# Exploring an antibody interface with a bacterial DUF2237 domain-containing protein

The target was a bacterial DUF2237 domain-containing protein: MIKNILGTELLACSYDPMTGAFRDGFCKYSDLDPGLHIVAAKVTEGFLEWNKARGNDLVSPKPQWSFPGLKPGDWWCICMGVWLKSKEAGHPLHLRLESCNEKMLEYVSLETLKAWEYKE

We began with this antibody Fv, numbered sequentially along each chain: VH: QVQLVQSGAEVKKPGASVKLSCKASGFNFAYAIISWVRQAPGQGLEWMGEIILLRKQLNYAQKFQGRVTITADTSTSTAYMELSSLRSEDTAVYYCARAELEYDYEIDNFVLSPDRSWGQGTLVTVSS VL: DIQMTQSPSSLSASVGDKVTITCHASQGVNNELAWYQQKPGKAPKPLIYAASNLQSGVPSRFSGGGSGADYTLTISSLQPEDFATYYCQQYYSPPHTFGQGTKVEIK

In silico complex, binder last:
Amino acid sequence: MIKNILGTELLACSYDPMTGAFRDGFCKYSDLDPGLHIVAAKVTEGFLEWNKARGNDLVSPKPQWSFPGLKPGDWWCICMGVWLKSKEAGHPLHLRLESCNEKMLEYVSLETLKAWEYKE
Amino acid sequence: QVQLVQSGAEVKKPGASVKLSCKASGFNFAYAIISWVRQAPGQGLEWMGEIILLRKQLNYAQKFQGRVTITADTSTSTAYMELSSLRSEDTAVYYCARAELEYDYEIDNFVLSPDRSWGQGTLVTVSS
Amino acid sequence: DIQMTQSPSSLSASVGDKVTITCHASQGVNNELAWYQQKPGKAPKPLIYAASNLQSGVPSRFSGGGSGADYTLTISSLQPEDFATYYCQQYYSPPHTFGQGTKVEIK
Repeated sequence: MIKNILGTELLACSYDPMTGAFRDGFCKYSDLDPGLHIVAAKVTEGFLEWNKARGNDLVSPKPQWSFPGLKPGDWWCICMGVWLKSKEAGHPLHLRLESCNEKMLEYVSLETLKAWEYKE
Repeated sequence: QVQLVQSGAEVKKPGASVKLSCKASGFNFAYAIISWVRQAPGQGLEWMGEIILLRKQLNYAQKFQGRVTITADTSTSTAYMELSSLRSEDTAVYYCARAELEYDYEIDNFVLSPDRSWGQGTLVTVSS
Repeated sequence: DIQMTQSPSSLSASVGDKVTITCHASQGVNNELAWYQQKPGKAPKPLIYAASNLQSGVPSRFSGGGSGADYTLTISSLQPEDFATYYCQQYYSPPHTFGQGTKVEIK
């Protein structure tokens, strides 16, 4: 059983858009994924613009990678480093905690991660 | 040294299948994108499909969907392409080609490496 | 599928000539465009990646340009070894289609 940061079963982050390193909707860990796409986050316009400005275009589709292009409000499995850098840069993203991989706890405390929980 | 060494020439009858191999060396096969391109005599290049090893993702040209199967064996760093229900118009030189993904730590994303490499080609002749 | 149309289909030129080959895509390909040189009996040789970047070891007389849906390959001063067939390829969206080729022949 793959666990989330709460110690329960990892839930899907999003099927539409279809996310995850394996495009199965889950923020799974792989030791072949140096980006660590383990963070289930809700993207914002500011985050997308910040990334585009730094050379990481997350808006444009990349059909060769089964990457649909993201819009504000989409849920996506974000790189661990990107989430941390965007938070530091003033573009923090809220989290779907039950979909955040337990491996995140190796980098950020549970207390900090809970503080960023998305609340409707 | 990056190398892509392809299996030898094949002669097949219509209706048969062929499975070609492409053995890679000199790079990290796990980050490879291995594609298959064919060229019929006197004709241009025709992209058939690819395998993106990092994601275990397959993309096939619609023309070959249902007849082509691309696989890879990471333990031997070898990609394979199998083409079934062969016809005379499948007579061609079949190339494997490689690109590689690199992780860019400045932007925190994968980028496509500039390196491109092609195998030597394998002639497949389909004759009745 | 993205259609790639090269122009001209063939051309005759003399050593020293400037040669320009164009490649039109049926939609924008975001500079994910490569150029190849192929001589008879040989695998294609990569020349240009990302529309304008020379592959390692390719002579500086080759250059790539363009953006969006329209791209060019230019040989500033044609040499005897440049008589070959040239192909463009988009790698933006599968299938990663090639142009039909441009044969550069000696005049």

Every structure and outcome here came from computing and comparing predicted complexes, not from measurement.

## 1. Light Pro94

The first candidate put valine in place of light Pro94, and it was predicted to be severely damaging. In the parent, our starting design, this CDR-L3 proline rested against the target's Gln64. With valine, the antibody could not be placed reliably on the target. Proline restricts the backbone, so its ring may have held the loop in shape.

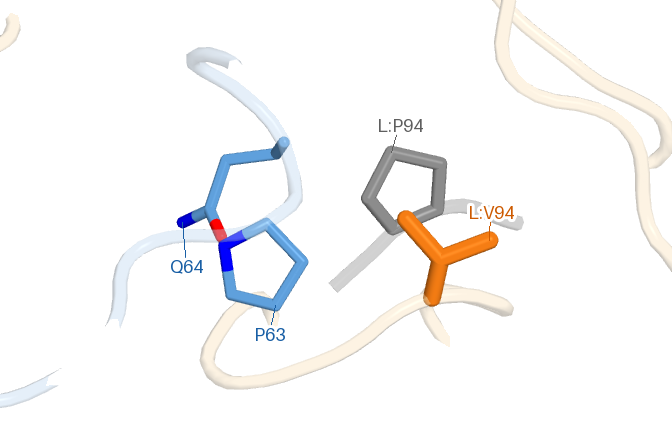
Valine in place of light Pro94 near target Pro63 and Gln64, with the old side chain gray, the new one orange and the target's residues blue. Throughout, dashed lines are the polar contacts of just the one model drawn; the text follows the consensus of the predictions, so the two can differ.

## 2. Heavy Leu54 and Asp108

Next came tyrosine in place of heavy Leu54 and asparagine in place of heavy Asp108, a pair the calculation strongly disfavored. The leucine, in CDR-H2, had touched target Leu32. The aspartate, in CDR-H3, had formed salt bridges with target Arg54 and Lys85 and leaned on Val82. No dependable complex emerged. Losing the negative charge is a plausible cause, but so is crowding by the larger tyrosine.

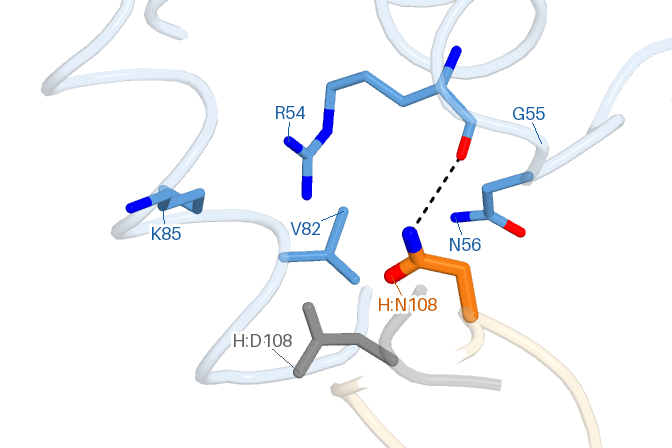
Asparagine in place of heavy Asp108, with target Arg54, Val82 and Lys85.

## 3. Heavy Arg55

Tryptophan in place of heavy Arg55 was predicted to improve binding greatly. Consider where that CDR-H2 arginine sat: close to the target's Arg23, positive charge beside positive charge. Tryptophan instead lay against target Ala21 and Trp65, probably both relieving repulsion and burying nonpolar surface.

There were costs. Heavy Ile33 and Ile52 lost their packing with target Trp65, and heavy Tyr105 lost its backbone hydrogen bond to target Lys85. Even so, this candidate became the parent.

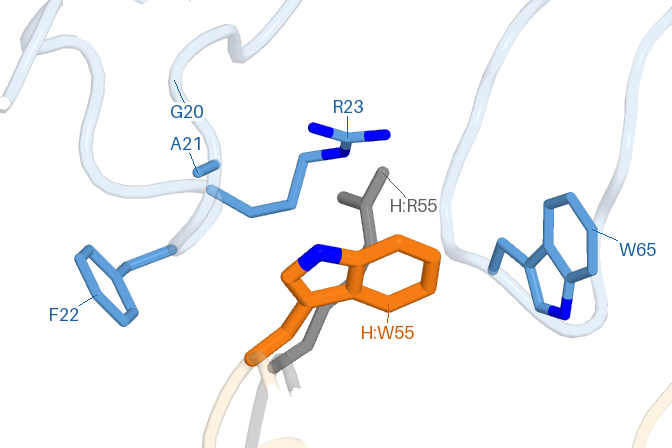
Tryptophan in place of heavy Arg55, with target Ala21, Arg23 and Trp65.

## 4. Heavy Asn109 and Phe110

In CDR-H3, serine in place of heavy Asn109 with tryptophan in place of heavy Phe110 was predicted to impair binding. Serine still touched target Asn56 but lacked the asparagine's hydrogen bond to it. Tryptophan kept the contact with target Pro34 and also reached Trp65. Although hydrogen bonds appeared elsewhere, packing was lost at target Leu32, Pro63 and Lys85. Perhaps the bigger ring shifted the fit, though we cannot separate the two mutations.

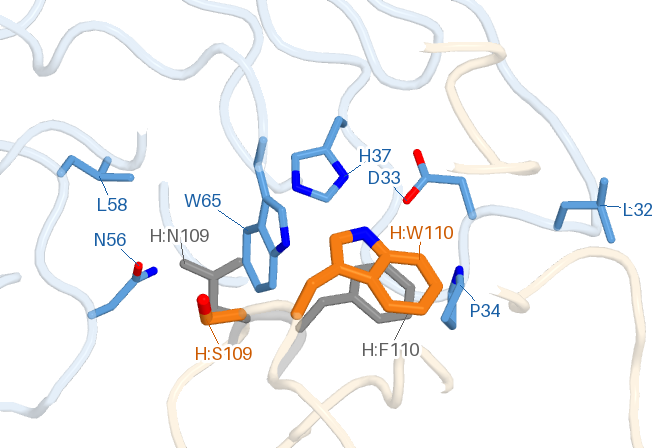
Serine in place of heavy Asn109 and tryptophan in place of heavy Phe110, with target Pro34, Asn56 and Trp65.

## 5. Heavy Asn109

Aspartate in place of heavy Asn109 was predicted to be tolerated, with no real gain, so the parent stayed. Like serine, it touched target Asn56 without hydrogen bonding. Neighboring CDR-H3 residues also gave up contacts, while heavy Trp55 engaged target Ala21, Phe22 and Arg23 more fully. These changes may have offset one another; the asparagine's hydrogen bond was apparently dispensable.

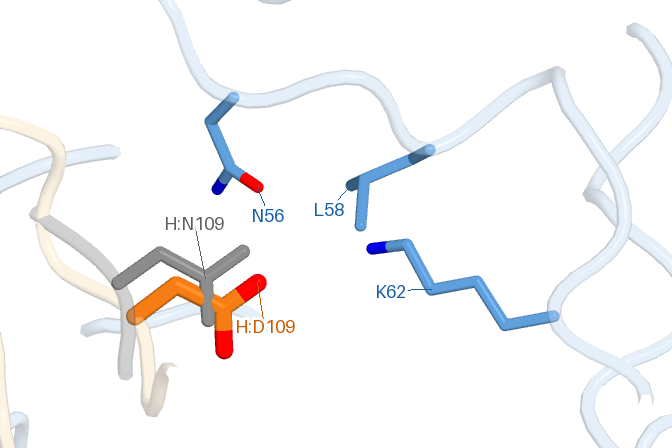
Aspartate in place of heavy Asn109, with target Asn56, Leu58 and Lys62.

## 6. Heavy Asn109 and light His96

Glutamine in place of heavy Asn109, together with leucine in place of light His96, was predicted to be advantageous. Locally, little changed: glutamine preserved the hydrogen bond and packing with target Asn56, and leucine, like histidine, only grazed target Gln64.

But Gln64 changed partners. It lost its hydrogen bond to light Glu32 and bonded to heavy Glu50 and, through its backbone, heavy Asn59. That rearrangement may explain the gain, though neither mutation alone can take the credit. Both passed into the new parent.

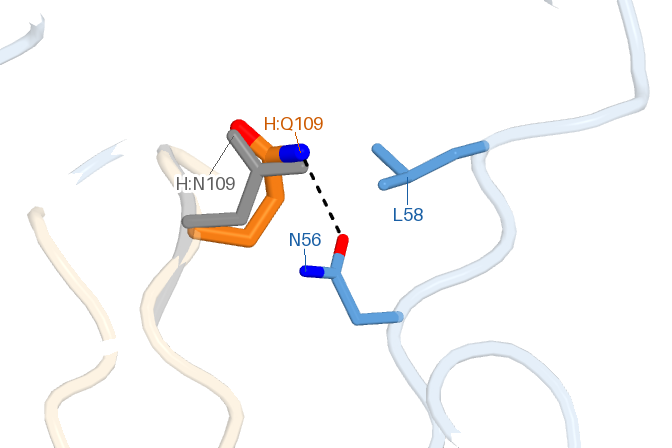
Glutamine in place of heavy Asn109, with target Asn56 and Leu58.

## 7. Heavy Tyr103

With phenylalanine in place of heavy Tyr103, predicted binding was essentially unchanged. Either ring at this CDR-H3 position covered target Pro34 and Gly35, suggesting that the hydroxyl contributed little. The parent kept its tyrosine.

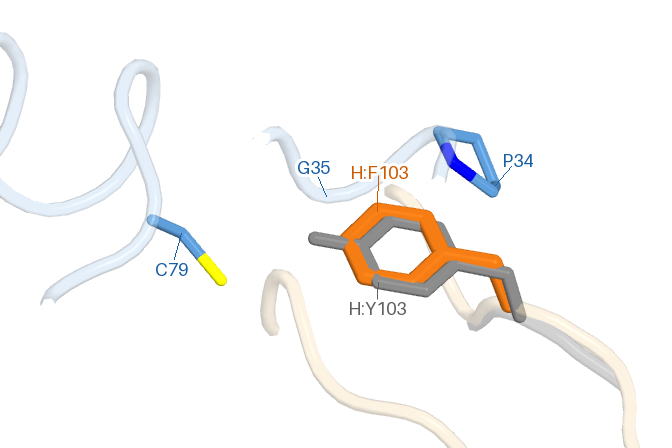
Phenylalanine in place of heavy Tyr103, with target Pro34, Gly35 and Cys79.

## 8. Light Tyr92

Serine in place of light Tyr92 was heavily disfavored by the calculation. This CDR-L3 tyrosine had lain against target Pro63, while its backbone hydrogen bonded to that of target Gln64. Serine made no lasting contact, and neighboring light Ser93 let go of Pro63 too. Aromatic rings pair well with proline, and this one probably anchored that stretch of the loop.

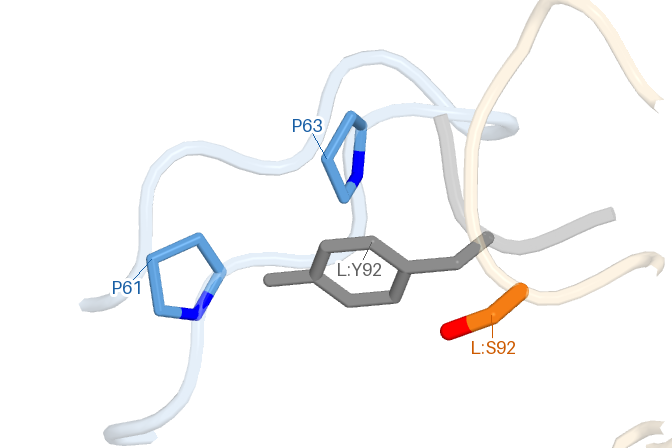
Serine in place of light Tyr92, with target Pro61 and Pro63.

## 9. Heavy Tyr103 and light Glu32

This candidate combined phenylalanine in place of heavy Tyr103 with aspartate in place of light Glu32, and was predicted to be neutral. The ring again covered target Pro34 and Gly35. Light Glu32, in CDR-L1, no longer had a stable partner on the target, and the shorter aspartate found none either. Neither mutation was kept.

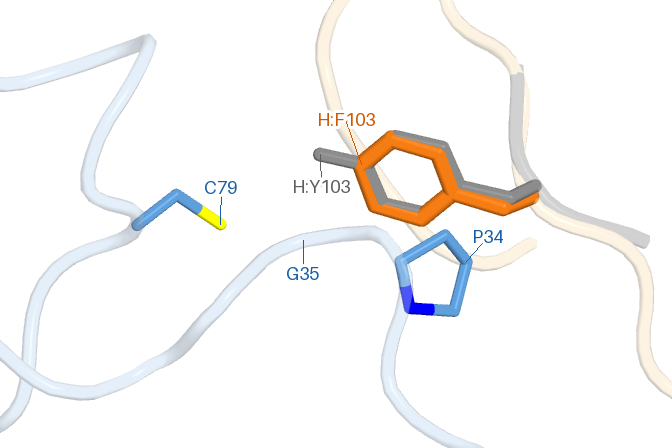
Phenylalanine in place of heavy Tyr103, beside target Pro34, Gly35 and Cys79.

## 10. Light Ser93

What about tyrosine in place of light Ser93? It was predicted to be damaging. Both side chains touched target Pro63, so the contacts do not explain the decline.

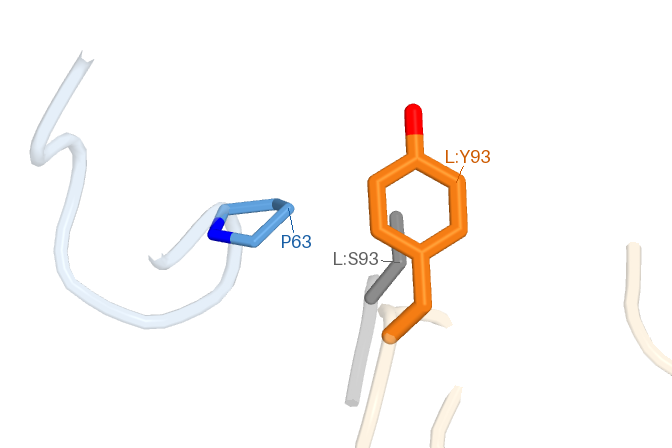
Tyrosine in place of light Ser93, with target Pro63.

## 11. Heavy Ile52 and Val111

Methionines in place of heavy Ile52 and heavy Val111 were disfavored by the calculation. Before and after, the first position merely brushed target Gln64 and Trp65, and the second brushed Trp65.

The differences lay nearby. Heavy Trp55 gained contact with target Asp33, but it and heavy Gln57 came away from Trp65, and heavy Asn59 lost its bond to the Gln64 backbone. The branched side chains may have been supporting their neighbors in a way that flexible methionine could not.

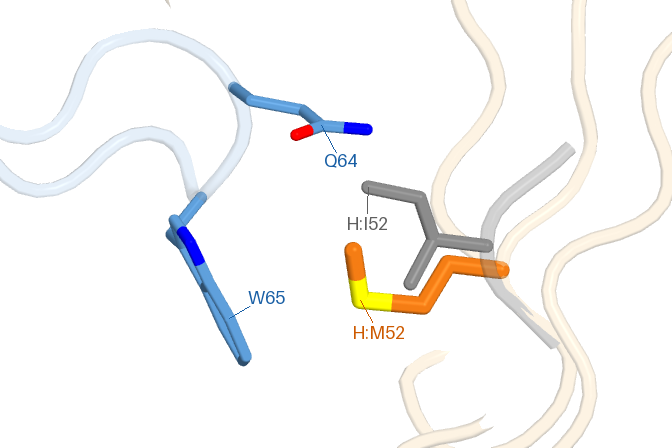
Methionine in place of heavy Ile52, with target Gln64 and Trp65.

## 12. Heavy Trp55 and Tyr103

Methionine in place of heavy Trp55, paired with isoleucine in place of heavy Tyr103, was predicted to impair binding sharply. Gone were the aromatic rings that had met target Ala21 and Trp65 at one site and Pro34 and Gly35 at the other, and the binding arrangement became uncertain. Flat surfaces may matter at either site or both.

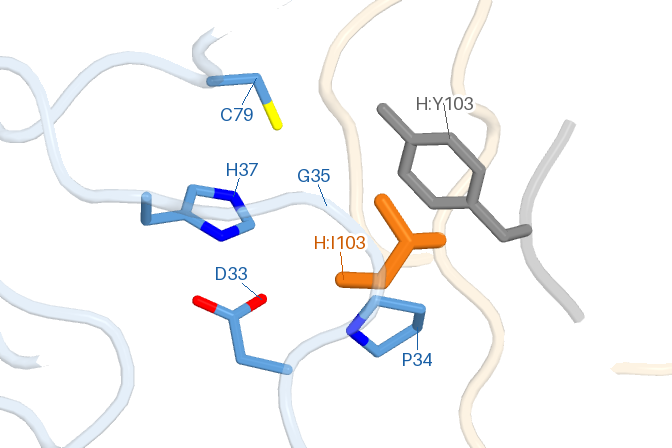
Isoleucine in place of heavy Tyr103, with target Pro34, Gly35 and His37.

## 13. Heavy Ile107

Lysine in place of heavy Ile107 was predicted to be tolerated, without displacing the parent. It retained the packing with target Gly55 and the backbone hydrogen bond to Asn56, but lost the one to Arg54. Nearby, heavy Gln109 moved its hydrogen bond from target Asn56 to the Gly55 backbone. This CDR-H3 position worked largely through its main chain, which may be why such a different side chain fitted.

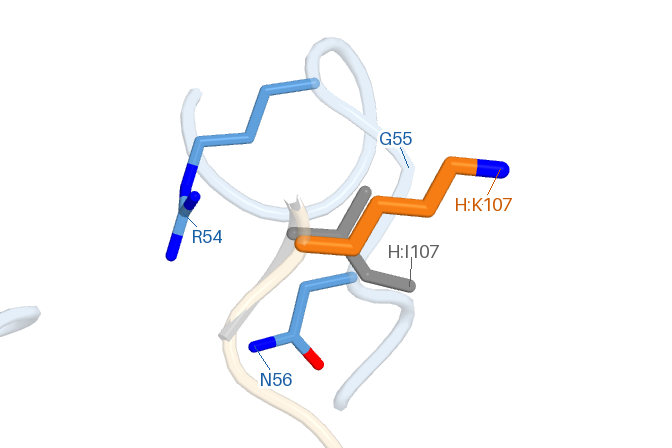
Lysine in place of heavy Ile107, with target Arg54, Gly55 and Asn56.

## 14. Heavy Ala30 and Tyr31

In CDR-H1, glutamate in place of heavy Ala30 and valine in place of heavy Tyr31 were together predicted to be highly damaging. The alanine had nestled against target Leu32, and the tyrosine had hydrogen bonded to that leucine's backbone. The candidate gave no trustworthy structure to inspect. A charge beside a nonpolar residue, the missing tyrosine, or both could be responsible.

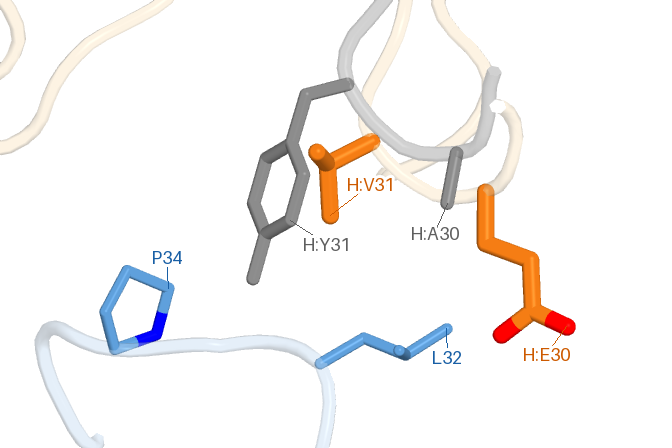
Glutamate in place of heavy Ala30 and valine in place of heavy Tyr31, with target Leu32 and Pro34.

## 15. Light Leu96

Phenylalanine in place of light Leu96 was strongly disfavored by the calculation. Where the CDR-L3 leucine had hardly reached target Gln64, the ring pressed against it, and heavy Glu50 lost its hydrogen bond to that glutamine. The added bulk seems to have disturbed a more valuable polar interaction.

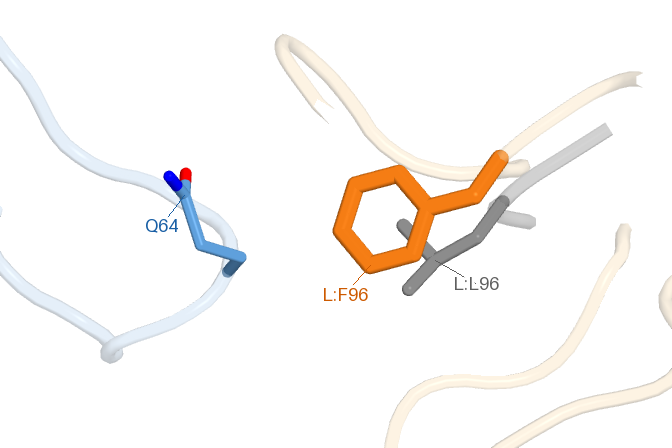
Phenylalanine in place of light Leu96, with target Gln64.

## The resulting design and its lessons

The best design overall was the sixth candidate: VH: QVQLVQSGAEVKKPGASVKLSCKASGFNFAYAIISWVRQAPGQGLEWMGEIILLWKQLNYAQKFQGRVTITADTSTSTAYMELSSLRSEDTAVYYCARAELEYDYEIDQFVLSPDRSWGQGTLVTVSS VL: DIQMTQSPSSLSASVGDKVTITCHASQGVNNELAWYQQKPGKAPKPLIYAASNLQSGVPSRFSGGGSGADYTLTISSLQPEDFATYYCQQYYSPPLTFGQGTKVEIK

It carried tryptophan in place of heavy Arg55, glutamine in place of heavy Asn109 and leucine in place of light His96. Its interface was modelled with confidence, and it was predicted to bind far better than the starting antibody.

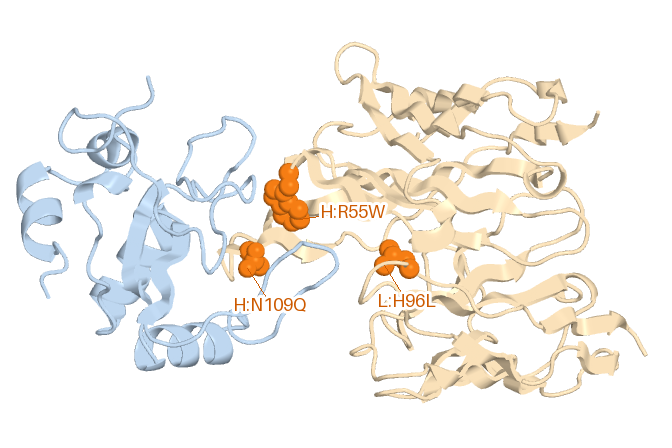
The whole final complex, with the target pale blue, the binder pale orange and the side chains that differ from the start as orange spheres.

So what did this target want? The predictions favored aromatic rings at particular places: tryptophan at heavy 55 against target Ala21 and Trp65, tyrosine at light 92 against target Pro63, and tyrosine or phenylalanine at heavy 103 over target Pro34 and Gly35. Around target Gln64, they favored hydrogen bonds from heavy Glu50 and Asn59, proline at light 94 and leucine over phenylalanine at light 96.

On the less direct evidence of paired mutations, they also favored keeping acidic heavy Asp108 by target Arg54 and Lys85, heavy Ala30 and Tyr31 by target Leu32, and branched residues at heavy 52 and 111. Heavy 107, heavy 109 and light 32 allowed some variation. The things to avoid, in these calculations, were a positive charge facing target Arg23, the loss of light Tyr92 or Pro94, and bulky rings at light 93 or 96.